The target, a bacterial mRNA interferase: MKRGDIYWLDLDPTLGHEQSGFRPVVIVSATAFNLASKLPVVVPITNGGAFAERLGFAVSLKDAGLKTTGIIRCDQPRTVDIAQRHGKFIEALPESLLDEIMARVSVIFE

The starting binder, a 113-residue nanobody: DVQLVESGGGLVQPGGSLRLSCAASESISSTDWIAWYRQGPGEQRELVAVIMGGIEDIYADSVKGRFTISRDNAKNMVYLLMSNLRPEDTAVYYCNREPGSPWGQGTQVTVSS

The site combined target strand residues, including Trp8, Phe22 to Pro24, Ile45 to Asn47 and Ile90, with loop residues such as Gly48 and Lys67 to Gly70. The binder met it with all three CDR loops and some framework. Numbering is sequential along each chain, with no antibody scheme applied. All structures and binding effects described here were computed, and none was measured.

Round 1. Swapping in R97P was predicted to leave a weaker binder. Arg97 in CDR3 had only brushed target residues 47 to 50, yet the proline variant had no reliable bound pose. Those light contacts hardly explain the loss; proline may have distorted the base of the loop.

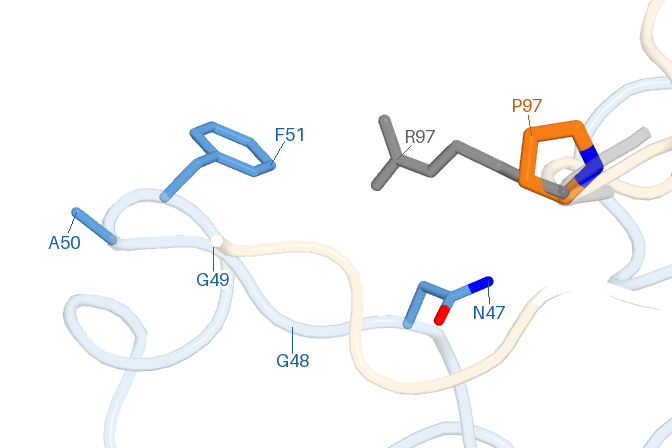
R97P near target Asn47 to Phe51, with the old side chain gray, the new one orange and the target's residues blue. Dashes in these pictures mark polar contacts in a single prediction; a bond that most other predictions lack is treated as absent in the text.

Round 2. After D32N, W33K and G53N, the modelled interface was plausibly less stable, with no convincing pose. In CDR1, Asp32 had hydrogen-bonded to the target's Asn47, Gly48, Thr69 and Gly70, while Trp33 lay against target Trp8, Arg23, Pro24 and Ile45 to Asn47. Gly53 in CDR2 had grazed target Thr69. No one replacement could be blamed.

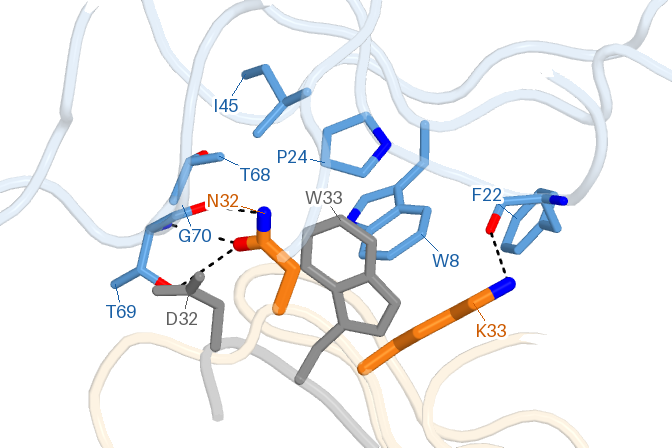
W33K and D32N among target Trp8, Pro24, Ile45 and Thr69.

Round 3. Carrying W33E, the binder was expected to attach less firmly, and its position became uncertain. The broad tryptophan ring had covered a largely nonpolar target patch around Trp8, Pro24 and Ile45. Glutamate is smaller and costly to remove from water, which probably made it a poor substitute.

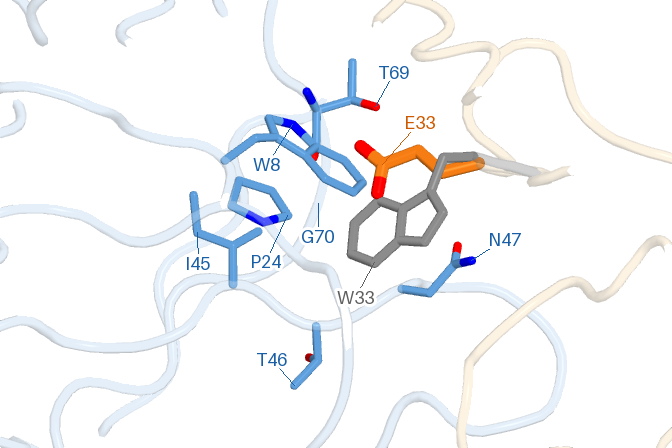
W33E, laid onto the earlier design's pose, near target Trp8, Pro24 and Ile45.

Round 4. Introducing G53Q, P99S and S101Y gave a predicted weaker binder that could not be placed reliably. Gly53 had been close to target Thr69, Pro99 in CDR3 had rested on target Gly21, and Ser101 had lacked a steady partner. Crowding at 53 or a looser CDR3 could have contributed.

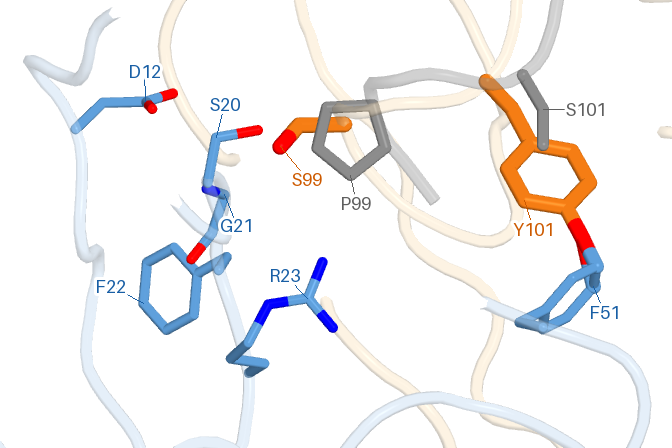
P99S and S101Y near target Gly21, Phe22 and Arg23.

Round 5. With D32N, E56D and P99D, the computed interface was plausibly less stable, and no clear pose emerged. Besides altering Asp32, this shortened Glu56 in CDR2, which had formed a salt bridge with target Lys67, and replaced the proline on target Gly21 with a charged group. The effects could not be separated.

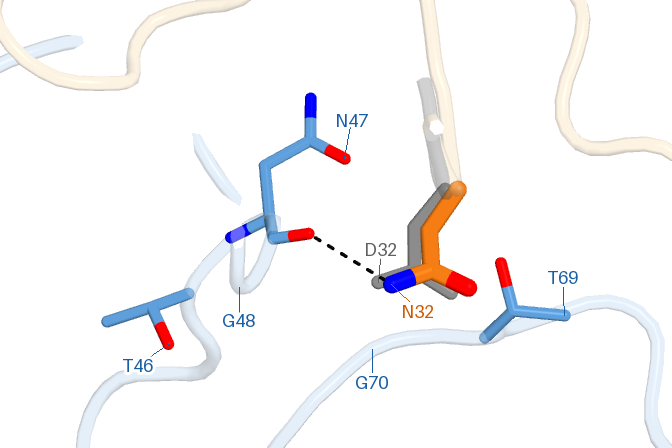
D32N beside target Asn47, Gly48, Thr69 and Gly70.

Round 6. With D32N alone, the binder was predicted to hold less firmly, and it had no dependable pose. Asparagine is about the size of aspartate, but is neutral and trades an acceptor oxygen for a donor NH2. The bonds to target Thr69 and the backbones of Gly48 and Gly70 therefore probably relied on the carboxylate.

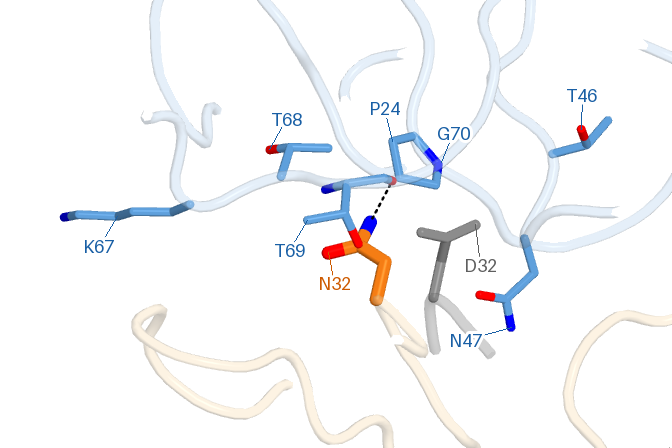
D32N with target Asn47 and Lys67 to Gly70.

Round 7. Swapping in E98Y left a weaker binder in the prediction, without a trustworthy pose. Glu98 in CDR3 had paired with target Arg23 and hydrogen-bonded to the backbone of target Asn47. Tyrosine cannot make that salt bridge, and its ring may also have fitted poorly.

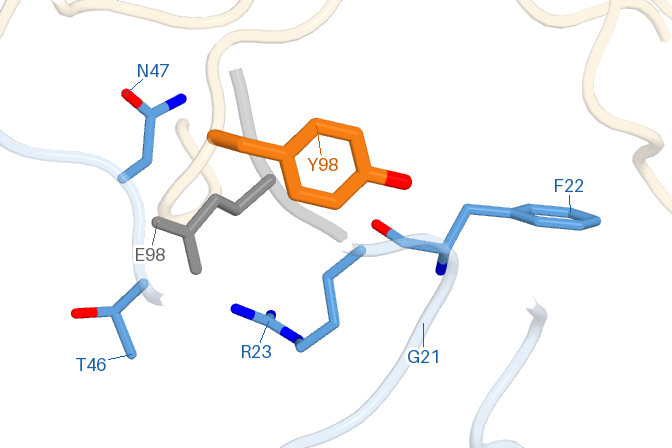
E98Y, laid onto the earlier design's pose, near target Arg23 and Asn47.

Round 8. The modelled interface after D32F, W33V and E56F was plausibly less stable, its geometry unresolved. Phenylalanine could supply neither Asp32's side-chain hydrogen bonds nor Glu56's salt bridge, and valine offered far less surface than Trp33. Earlier rounds made the CDR1 pair the likelier cause. The starting design remained the running best.

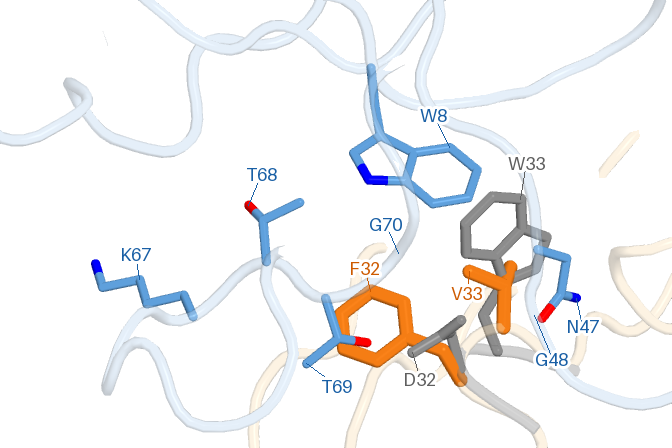
W33V and D32F, laid onto the earlier design's pose, near target Trp8, Asn47 and Thr69.

Round 9. Carrying G54S, E56Y and I58L in CDR2, the binder was expected to attach more firmly, and all three were carried forward. Tyr56 packed against target Lys67 in place of the salt bridge, plausibly using the lysine's nonpolar stem. Leu58 kept the contact with target Trp8 but lost Ile90. Ser54 had no steady partner, where glycine had skimmed target Lys67 and Thr69. Credit belonged to the set, but the salt bridge was evidently dispensable.

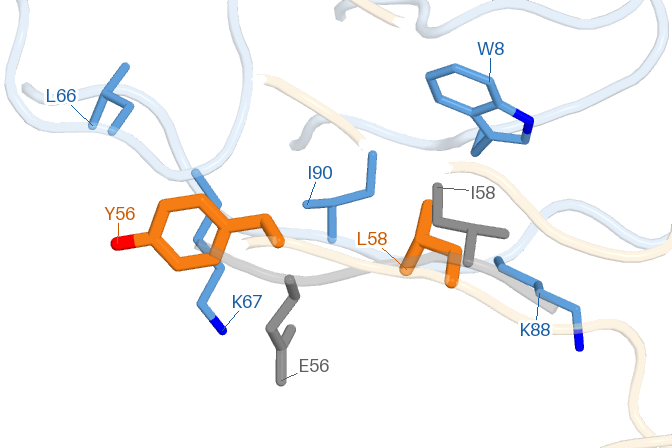
I58L and E56Y near target Trp8, Lys67 and Ile90.

Round 10. Introducing W33Y, Y59L and E98R made a far weaker predicted binder, with no credible pose. Tyrosine shrank the ring at 33, and arginine at 98 put a positive charge where glutamate had paired with target Arg23. Either could have hurt, whereas Tyr59 had only grazed target Lys88.

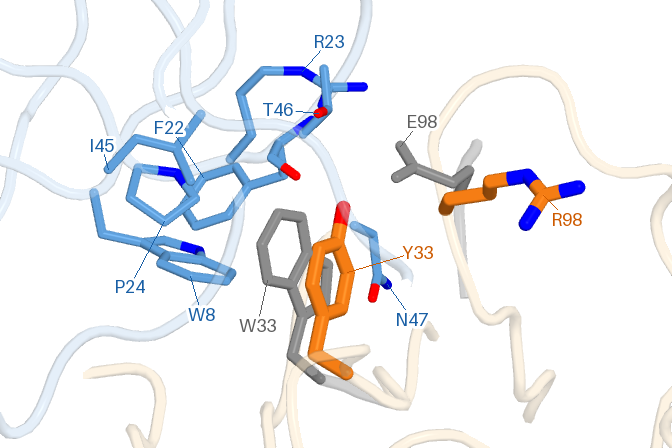
W33Y and E98R, laid onto the earlier design's pose, near target Trp8, Arg23 and Asn47.

Round 11. After S30N, T31V and G53S, the computed interface was plausibly more stable, and this became the running best. Asn30 and Val31 in CDR1 stayed in light contact around target Gly48, much like their predecessors. Ser53 hydrogen-bonded to target Thr69, which glycine had merely brushed. Asp32 gained a backbone bond to that threonine, and Ser54 now packed on target Lys67 and bonded to its backbone. A better-secured target loop may explain the gain, though no replacement was isolated.

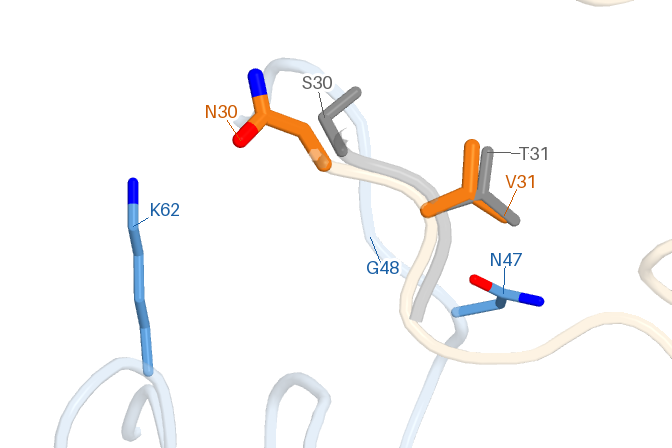
S30N and T31V near target Asn47, Gly48 and Lys62.

Round 12. Carrying D32N, S53T and Y56L, the binder was predicted to attach far less firmly, and its placement was uncertain. D32N had already been harmful alone. Threonine also added a methyl group where Ser53 bonded to target Thr69, and leucine replaced the ring that by now lay on target Lys67 and Ile90.

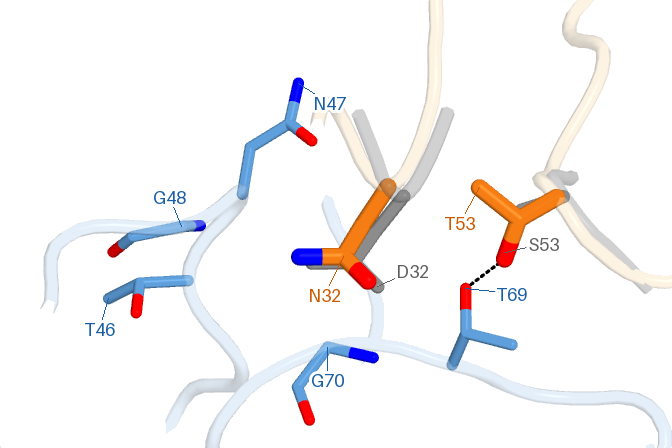
D32N and S53T beside target Asn47, Thr69 and Gly70.

Round 13. Swapping in Y56V, L58K and Y59F was expected to leave a far weaker binder. Val56 still met target Lys67 but no longer reached Ile90. Lys58 packed on target Trp8 and Ile90, where leucine had met Trp8 and Lys88, bringing a possibly unwelcome charge onto nonpolar surface. Phe59 lost its predecessor's backbone bond to target Lys88. Ser53 and the Asp32 backbone also lost their bonds to target Thr69, suggesting that the disturbance had spread.

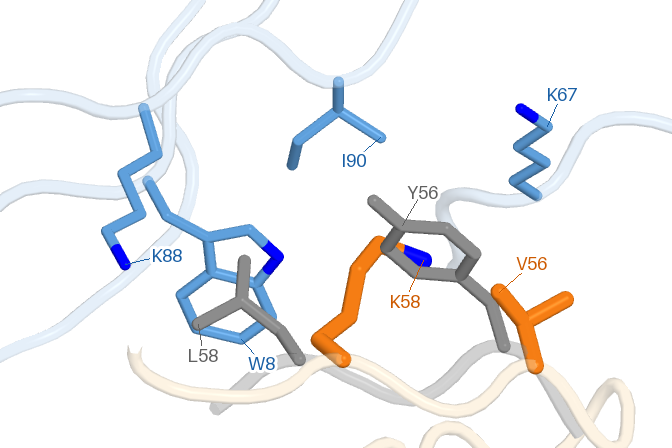
L58K and Y56V near target Trp8, Lys67, Lys88 and Ile90.

Round 14. The modelled interface after N30Y, Y56F and L58V was plausibly less stable. Phe56 preserved the packing on target Lys67 and Ile90, and Tyr30, like asparagine, made only glancing contact. The shorter Val58 scarcely reached target Trp8 and Lys88, where leucine had packed. That was the clearest loss, though not a proven cause.

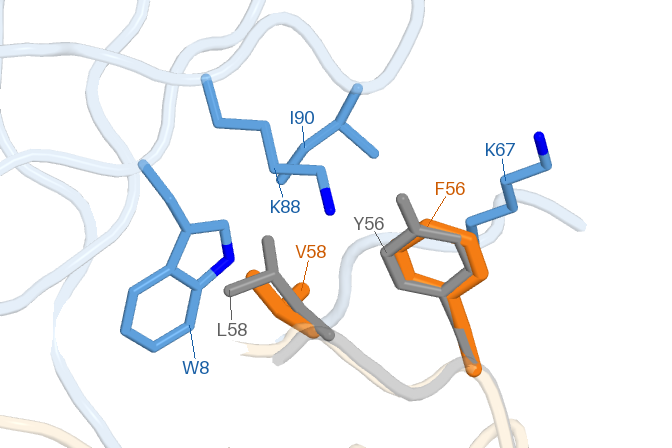
Y56F and L58V near target Trp8, Lys67, Lys88 and Ile90.

Round 15. With M52Q, the binder was predicted to hold less firmly. Met52 in CDR2 had packed on target Trp8, Thr68 and Thr69, and glutamine kept only Trp8. The two side chains are similar in length, so the polar amide was probably the difficulty.

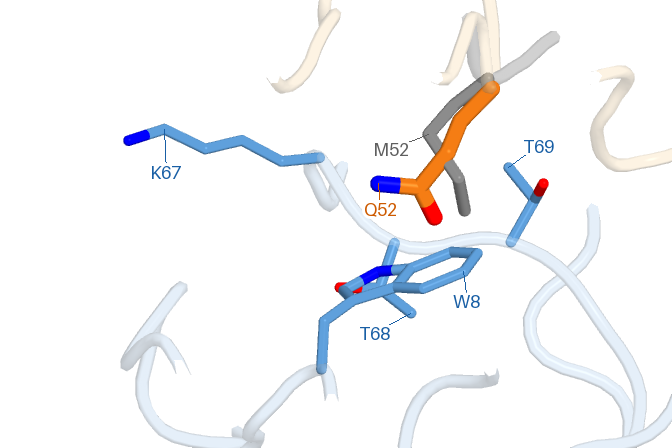
M52Q near target Trp8, Thr68 and Thr69.

Round 16. Introducing N30D, D32N and S54D gave a far weaker binder in the computation. Here Asn32 could be placed: it bonded to target Asn47 but lost the bonds to Gly48, Thr69 and Gly70, supporting the inference from round 6. Asp54 lost serine's hold on target Lys67, and Asp30 only brushed target Lys62, so neither new acid formed a salt bridge. Ser53's bond to target Thr69 also disappeared, as did one that Arg97 had been making to the target's Gly48 backbone.

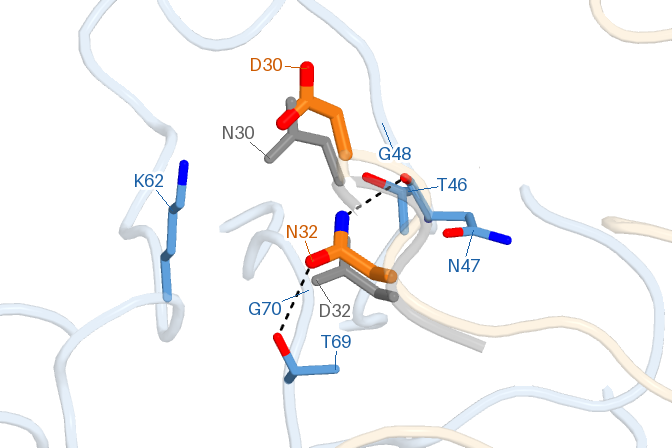
D32N and N30D near target Asn47, Lys62, Thr69 and Gly70.

Round 17. After M52F, the predicted interface was plausibly more stable, and the replacement was kept. Phenylalanine retained target Trp8 and Thr68, gave up Thr69, and reached Pro24 and Ile90. Framework Leu47 also came to pack on target Trp8, although Tyr59 lost its backbone bond to target Lys88. Together with M52Q, this suggested a position that rewards broad nonpolar surface.

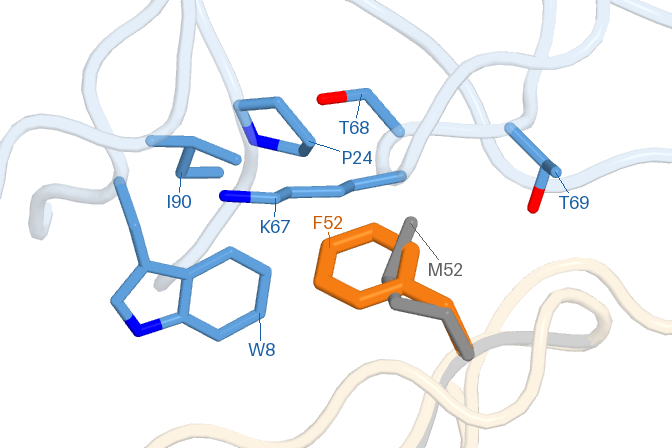
M52F among target Trp8, Pro24, Thr68 and Ile90.

Round 18. Carrying N30G, L58P and R97I, the binder was expected to attach far less firmly, and no reliable pose remained. Asn30 had been peripheral, but Leu58 had packed on target Trp8 and Ile90, and Arg97 had bonded to the target's Gly48 backbone. Proline may have distorted the strand at 58, and isoleucine has no side-chain hydrogen-bond donor.

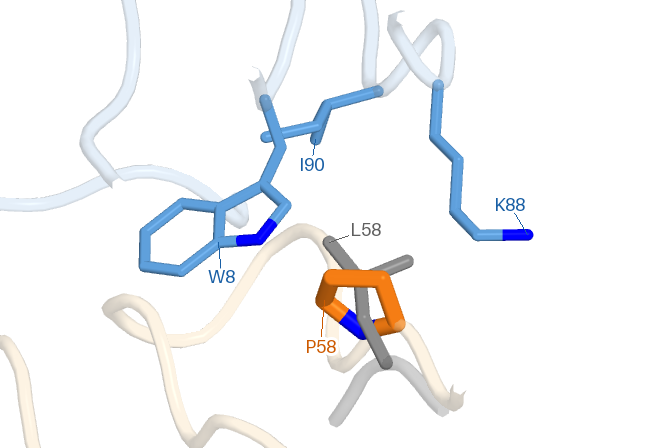
L58P, laid onto the earlier design's pose, near target Trp8, Lys88 and Ile90.

The best design overall came from round 17 and carried S30N, T31V, M52F, G53S, G54S, E56Y and I58L. It was predicted to bind far better than the start, with a confidently modelled interface.

Its sequence: DVQLVESGGGLVQPGGSLRLSCAASESISNVDWIAWYRQGPGEQRELVAVIFSSIYDLYADSVKGRFTISRDNAKNMVYLLMSNLRPEDTAVYYCNREPGSPWGQGTQVTVSS

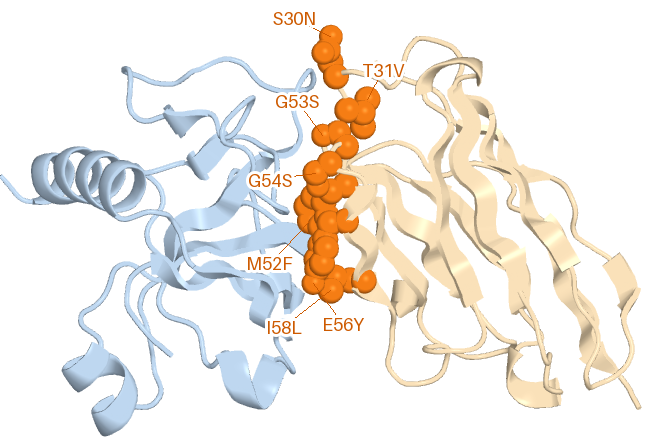
The final complex, target pale blue and binder pale orange, with side chains that differ from the start as orange spheres.

The predictions favored a binder that covers the target's nonpolar patch around Trp8, Pro24, Ile45 and Ile90. Tryptophan at binder position 33 and phenylalanine at 52 suited it, supported by Leu47, Val50 and Leu58. An aromatic ring at 56, lying on target Lys67 and Ile90, also fitted, although it was never tested alone.

Around that patch, they favored specific polar partners on the binder: aspartate at 32 for target Gly48, Thr69 and Gly70, glutamate at 98 for target Arg23, and arginine at 97 near target Gly48. Small serines at 53 and 54, bonding to target Thr69 and Lys67, belonged to favorable combinations. The final model also paired binder Asp61 with target Lys88, an untested contact.

Single replacements argued against asparagine at 32, glutamate at 33, glutamine at 52, proline at 97 and tyrosine at 98. With less certainty, the combined rounds argued against shrinking 33, 56 or 58, putting lysine or proline at 58, and adding acids simply because a target lysine is nearby.